# Substitutions in a nanobody against a Ruegeria pomeroyi methyltransferase-domain protein

A target arginine, in a loop just beyond a strand, formed hydrogen bonds with the backbone of the starting nanobody's CDR3. Beside it, the strand and a helix presented a nonpolar patch edged by acidic residues. The target was a methyltransferase type 12 domain-containing protein from Ruegeria pomeroyi. All structures and changes in binding came from prediction, not experiment.

Target sequence: MSETRDCPVLRGYAAAAEALYAVWEGLSSEAVLAPVLADLPAEPGRCLDLGAGSGRDAAWLSGRAHRVWAAEPVAEFRAAGRRLHAAAAITWVDDSLPDLARVRALGLRFDLILAIGVFHHLTPTAQQQGLSAALALLSARGRMILSLRHGPTPPTRPGHPVDTDALVATALEQGVQVRRLIRDHPSLLPDNRAAGVRRDWLCLSRE

Starting nanobody: DVQLVESGGGLVQPGGSLRLSCAASESISSILLLAWYRQGPGEQRELVAVILSSGKAQYADSVKGRFTISRDNAKNMVYLLMSNLRPEDTAVYYCNRFYYEPWGQGTQVTVSS

Predicted starting complex, target first:
Amino acid sequence: MSETRDCPVLRGYAAAAEALYAVWEGLSSEAVLAPVLADLPAEPGRCLDLGAGSGRDAAWLSGRAHRVWAAEPVAEFRAAGRRLHAAAAITWVDDSLPDLARVRALGLRFDLILAIGVFHHLTPTAQQQGLSAALALLSARGRMILSLRHGPTPPTRPGHPVDTDALVATALEQGVQVRRLIRDHPSLLPDNRAAGVRRDWLCLSRE
Amino acid sequence: DVQLVESGGGLVQPGGSLRLSCAASESISSILLLAWYRQGPGEQRELVAVILSSGKAQYADSVKGRFTISRDNAKNMVYLLMSNLRPEDTAVYYCNRFYYEPWGQGTQVTVSS
């Protein structure tokens, strides 16, 4: 995923874009984030949504008075997000894990970073690189929330194994603490649940 | 499946010391994260300390400077050395892989005069 925009995963998402964001926009952020709602910041701040898709969660955060940046490499999703959430104050960034080069160029630190269902598209090496890049963007009291997908992926949007313990070890080595870890949480979407898709929820904090 | 069995709990006076032991049923050398937790009366289980395979450790603020976690991969043991014990350290202490189910029986530590 540190490759060009021509990578197979991004092409697969682009090819299925309308069908995918129709499903995503049919879910509420409260339902998706239910396992980790208590880990969201109590006060408004700067939020970064990595792999924001059509912007459901970014718009939800904007509605809660946060200043929101949405990093999304798929142009079709950014276009849909601008249309579907036109009233939401979202700054869209054409950027992706693991490098986050354009986000890093903003010179900002974030009080919340979301990475919901994106790490499994990175190779194990890129997962480590991406985690470290995101952690470096946290403010002093910043939190990062990850949803880590386990189980099969469609052939058109291939995934890699995610080693949650390895990611936790990397965070701990950098002095970042684990606020919450929920293992093997069932998928919200019925088709994913039937296929055996499970998620770890990992909440990290600098303090 | 690695089984982890806690021992070494007991009754100790405030200011005292105690070493908890955790025996693994098989090699722990490939296990990246091992931890001690505790659960006081009527409380939720809380992380006390975690030790990485590198030997680096992190501690809950409530025990920093008083507790030391260590691991002996050759003996398949994890330890928690507790010093300057306080009544609020009274709890059942559990050893486990980091945030894994299931939990063992734990070992009771009671700090009381």

Numbering ran sequentially along each chain, without an antibody scheme. Each mutant carried substitutions in the nanobody and was compared with the template, the best design up to that point.

## Tyr99 to Arg

Tyr99 in CDR3 rested on target Leu181 and made a backbone hydrogen bond to Arg183. The Arg mutant was a poorer predicted binder. Arg99 kept these contacts and reached target Val178, and nanobody Arg97 gained a salt bridge to Asp165, but nanobody Phe98 lost contact with Leu181. An aromatic ring probably suited this nonpolar surface better than a charged chain.

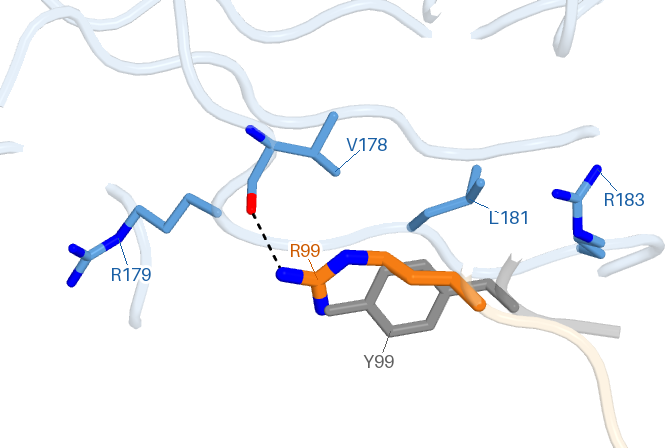
Tyr99 to Arg near target Val178, Leu181 and Arg183, with the old side chain gray, the new one orange and target residues blue. Only one of the repeated predictions is pictured each time, with dashes for its possible hydrogen bonds; the description keeps to bonds found in a majority of the models.

## Tyr99 to Asp and Tyr100 to Phe

Tyr99 lay on target Leu181, while Tyr100 touched Arg183 and hydrogen-bonded to Asp165. This mutant came out far behind in the prediction. It could not be placed reliably on the target, so contacts offered no explanation.

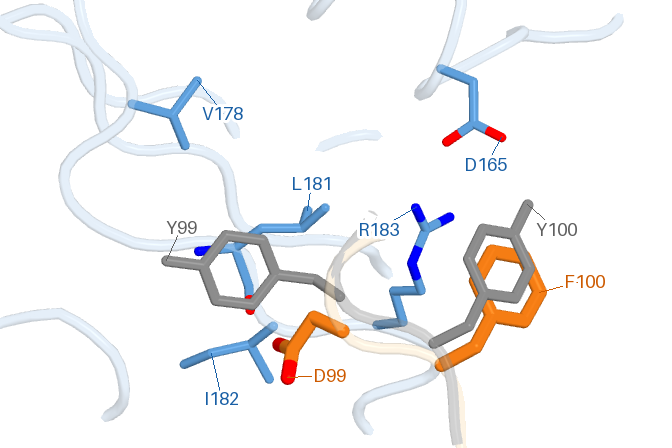
Tyr99 to Asp and Tyr100 to Phe near target Asp165, Leu181 and Arg183.

## Tyr100 to Phe

This substitution removed only the hydroxyl of Tyr100, the hydrogen-bond partner of target Asp165. A poorer predicted binder resulted. Phe100 still touched Arg183 but lost Asp165, suggesting that a donor for that carboxylate was useful.

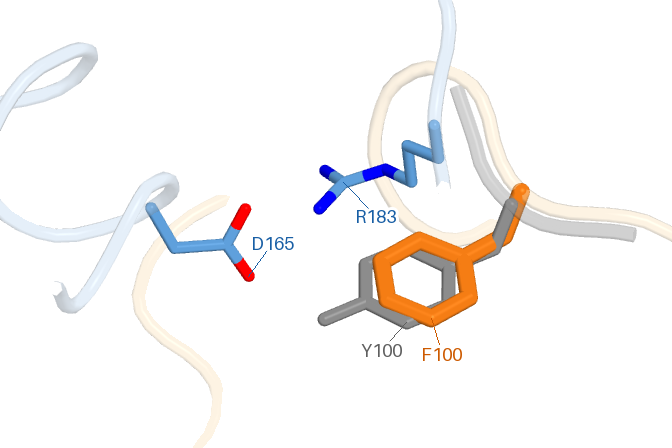
Tyr100 to Phe beside target Asp165 and Arg183.

## Leu32 to Pro

Leu32 in CDR1 lay against Asp165 and Ala166 of the target helix. The prediction put the Pro mutant behind. Pro32 touched only Asp165, so its shorter reach, or its constraint on the loop, may have been responsible.

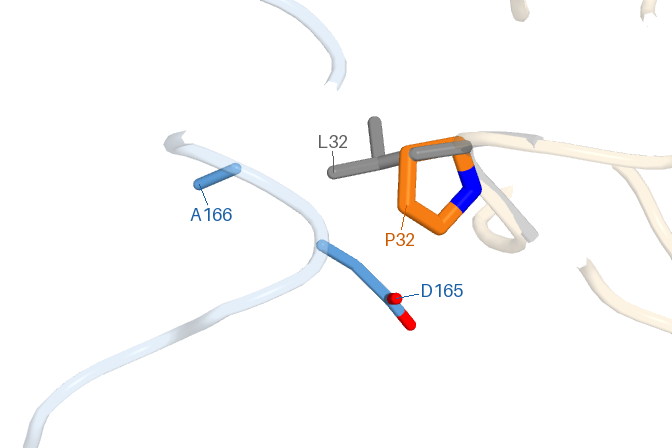
Leu32 to Pro beside target Asp165 and Ala166.

## Tyr99 to Leu and Tyr100 to Thr

Together, these tyrosines covered target Leu181, Arg183 and Asp165. Replacing both gave a much poorer predicted binder, with no dependable model of the complex. Loss of aromatic surface was a plausible cause, although the substitutions could not be judged separately.

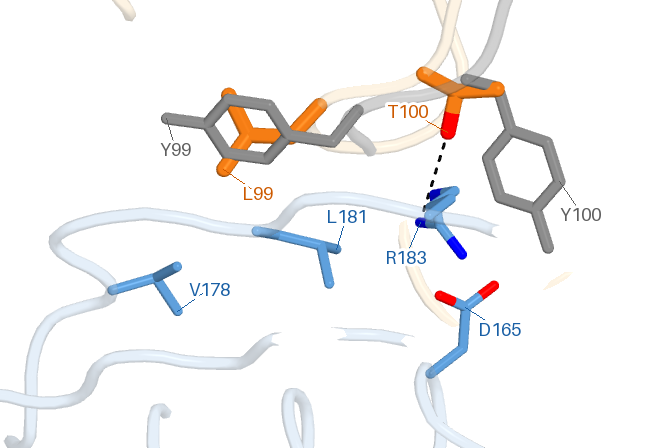
Tyr99 to Leu and Tyr100 to Thr near target Asp165, Leu181 and Arg183.

## Phe98 to Tyr

Phe98 in CDR3 sat among target Val168, Val178 and Leu181, with its backbone bonded to Arg183. The mutant came out behind in the prediction. Tyr98 lost Leu181, although nanobody Arg97 paired with Asp165 and Tyr99 reached Val178. The added hydroxyl was probably unfavorable in such nonpolar surroundings.

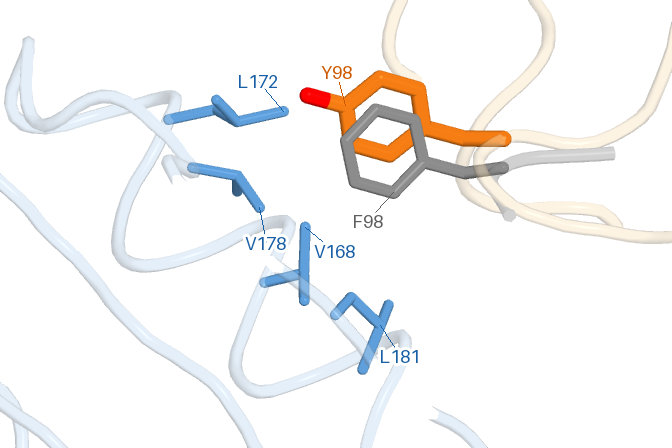
Phe98 to Tyr among target Val168, Leu172, Val178 and Leu181.

## Phe98 to Ile

Here the ring lying on target Val168, Val178 and Leu181 gave way to a smaller hydrocarbon. Predicted binding was about level, and the template was retained. Ile98 kept only the backbone bond to Arg183, and nanobody Leu32 lost Asp165. A new salt bridge from nanobody Arg97 to Asp165 may have compensated, without the cost of Tyr's polar group.

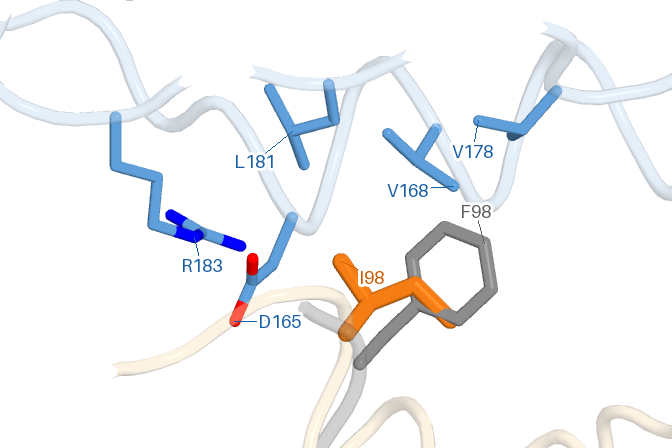
Phe98 to Ile near target Val168, Val178, Leu181 and Arg183.

## Leu52 to Ile and Tyr100 to Arg

Leu52 in CDR2 touched target Ala169, Leu172 and Glu173, while Tyr100 engaged Asp165 and Arg183. The mutant was a better predicted binder and became the template. Ile52 kept the same partners, and Arg100 formed a salt bridge with Asp165 while lying against the similarly charged Arg183. The attraction plausibly outweighed the repulsion, though neither substitution was tested alone.

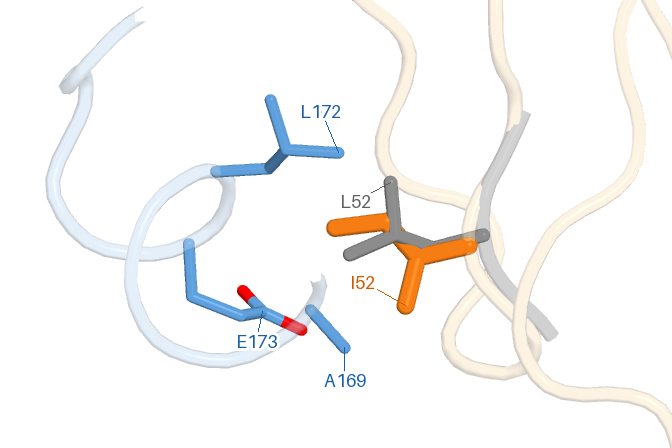
Leu52 to Ile beside target Ala169, Leu172 and Glu173.

## Leu33 to Trp and Tyr99 to Asn

Leu33 in CDR1 met target Asp165, Val168 and Ala169, and Tyr99 covered Leu181. In the prediction this pair fell far behind, and its orientation on the target was uncertain. Crowding by Trp, loss of the Tyr ring, or both could have contributed.

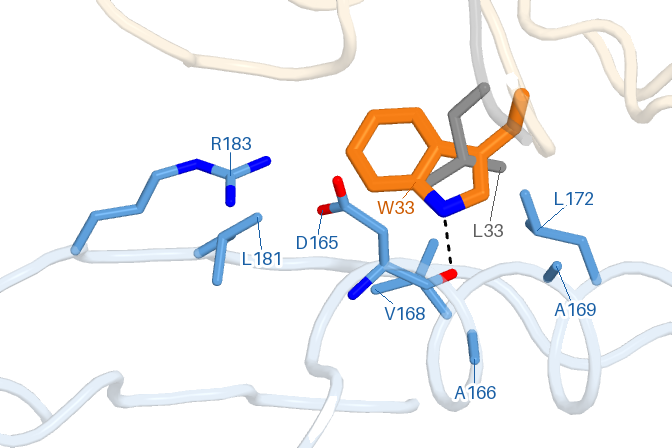
Leu33 to Trp near target Asp165, Val168, Ala169 and Leu172.

## Ser54 to Gln and Tyr99 to Asp

Ser54 in CDR2 hydrogen-bonded to target Glu173, while Tyr99 contacted Leu181 and Arg183. The result was a far poorer predicted binder. Gln54 only grazed Glu173, and Asp99 kept the backbone bond but lost Leu181. Either loss may have mattered.

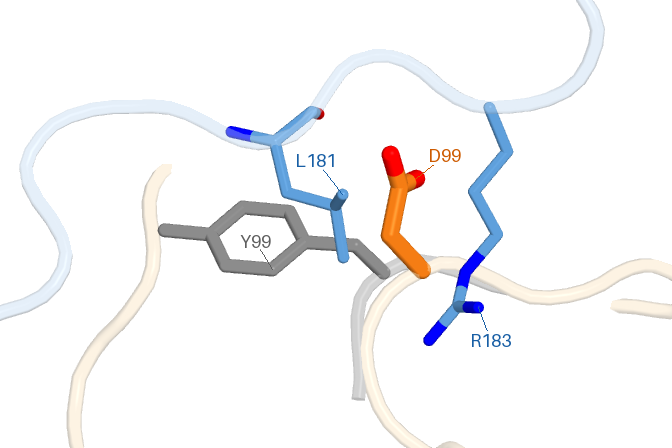
Tyr99 to Asp beside target Leu181 and Arg183.

## Leu33 to Ile and Arg97 to Pro

Leu33 rested on target Asp165, Val168 and Ala169, whereas Arg97 in CDR3 scarcely reached Arg183. This mutant came out ahead in the prediction, and both substitutions were carried forward. Ile33 lost Ala169 and Pro97 remained peripheral, so contacts did not explain the gain. Proline may have stiffened CDR3, or Ile may have fitted the helix better.

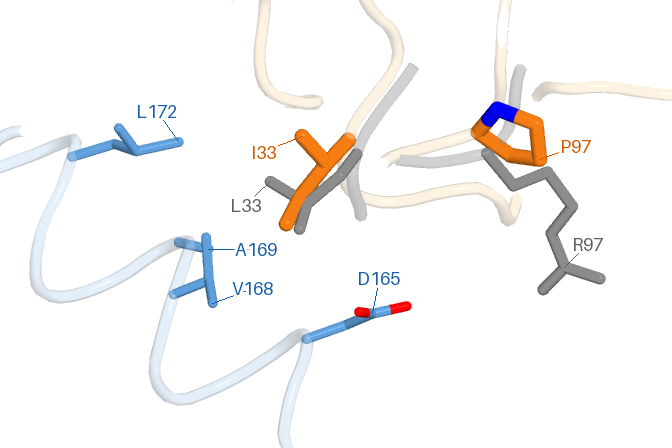
Leu33 to Ile and Arg97 to Pro with target Asp165, Val168, Ala169 and Leu172.

## Tyr99 to Arg alongside Pro97 and Arg100

In the updated template, Tyr99 still contacted target Leu181 and Arg183. Arg here gave a much poorer predicted binder. Both contacts persisted, leaving the drop unexplained, though it again suggested a preference for the ring. Repulsion from neighboring Arg100 may have added to the cost.

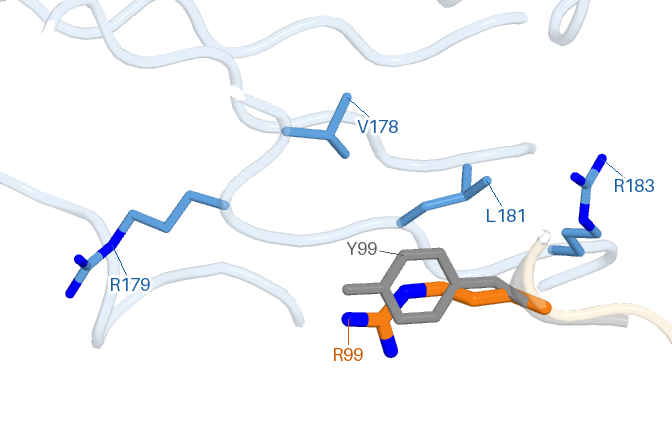
Tyr99 to Arg near target Val178, Arg179, Leu181 and Arg183.

## Ile52 to Glu and Tyr99 to Gln

Ile52 lay on target Ala169, Leu172 and Glu173, and Tyr99 on Leu181. The prediction left this mutant far behind, without a trustworthy bound arrangement. Glu52 might have been repelled by Glu173, but removal of Tyr99 could also have accounted for the result.

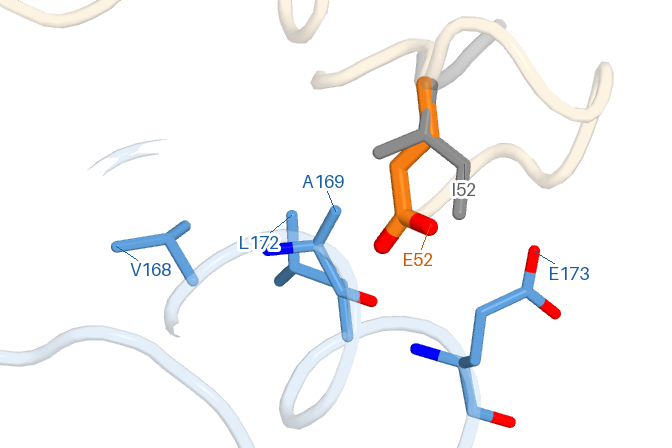
Ile52 to Glu, overlaid on the template's pose, near target Ala169, Leu172 and Glu173.

## Lys56 to Phe

Lys56 in CDR2 leaned on target Glu173 and hydrogen-bonded to its backbone. The Phe mutant was a better predicted binder and took over as template. Phe56 gave up the hydrogen bond but covered both Glu173 and Leu172, which nanobody Ile52 no longer touched. Burying the end of the helix under a ring was apparently worth more than the polar contact.

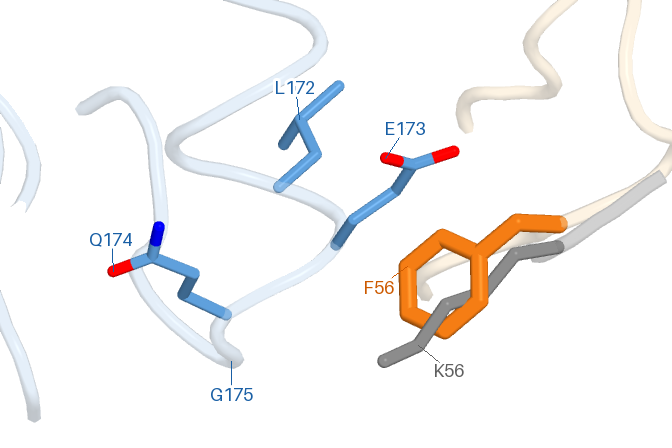
Lys56 to Phe beside target Leu172, Glu173, Gln174 and Gly175.

## Ile52 to Leu and Phe98 to His

Ile52 touched target Ala169 and Glu173, and Phe98 occupied the patch of Val168, Val178 and Leu181. The mutant came out far behind in the prediction. Leu52 kept the same partners, His98 lost Leu181, and nanobody Ser54 and Gln58 lost their hydrogen bonds to Glu173 and Leu172. A polar ring at position 98 was again a likely liability, although its effect was not isolated.

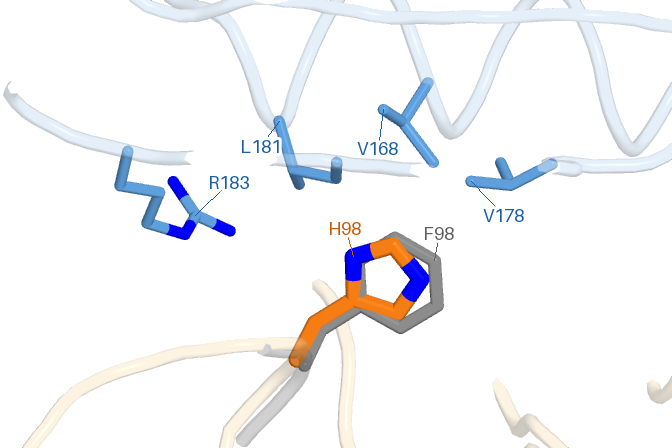
Phe98 to His among target Val168, Val178, Leu181 and Arg183.

## Leu32 to Tyr

In this template, Leu32 contacted target Asp165 and Ala169. Tyr made it a much poorer predicted binder. The ring kept Asp165 and exchanged Ala169 for Ala166, a small shift that did not account for so large a drop. It may have been too bulky to sit well against the helix.

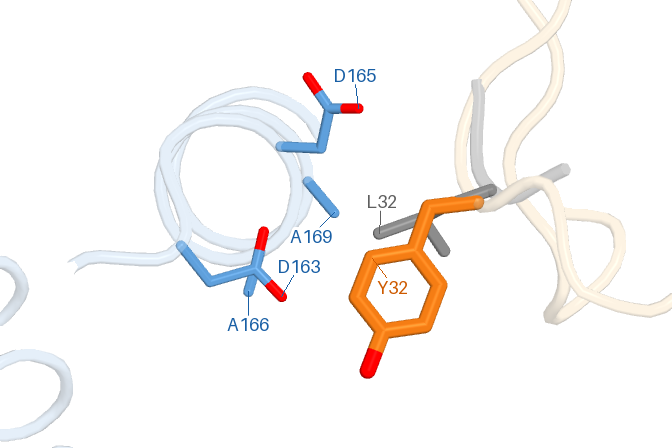
Leu32 to Tyr near target Asp163, Asp165, Ala166 and Ala169.

## The final design and the target's preferences

The best design combined Leu33 to Ile, Leu52 to Ile, Lys56 to Phe, Arg97 to Pro and Tyr100 to Arg. It was a far better predicted binder than the starting nanobody, and its interface was modelled with confidence.

Final nanobody: DVQLVESGGGLVQPGGSLRLSCAASESISSILILAWYRQGPGEQRELVAVIISSGFAQYADSVKGRFTISRDNAKNMVYLLMSNLRPEDTAVYYCNPFYREPWGQGTQVTVSS

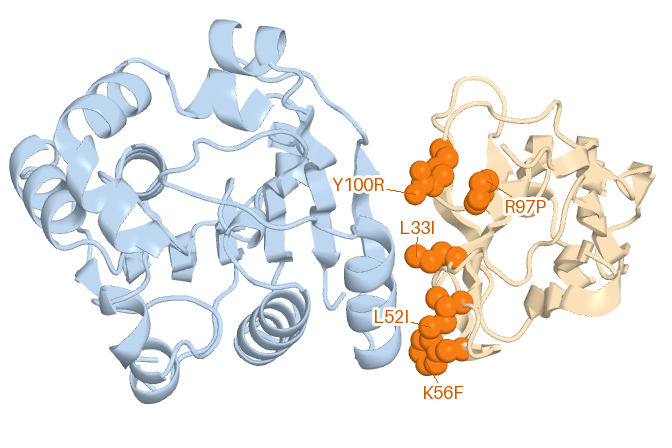
The final complex, with the target pale blue, the nanobody pale orange and side chains that differ from the start as orange spheres.

The predictions favored nonpolar cover for the center of the site and polar partners at its edges. In CDR3, this meant a hydrocarbon side chain at position 98, with Phe reaching target Val168, Val178 and Leu181, and Tyr99 over Leu181. Both positions made backbone bonds to Arg183. Position 100 favored a donor or positive charge able to reach Asp165.

Along the target helix, the favored design used aliphatic side chains at nanobody positions 32, 33, 50 and 52 and an aromatic ring at 56. Ser54 hydrogen-bonded to target Glu173, and Gln58 to the backbone of Leu172 and Val176. Ile33 with Pro97, and Ile52 with Arg100, were supported only as pairs. The predictions disfavored polar rings at 98, Phe at 100, Pro or Tyr at 32, and every mutant that replaced Tyr99.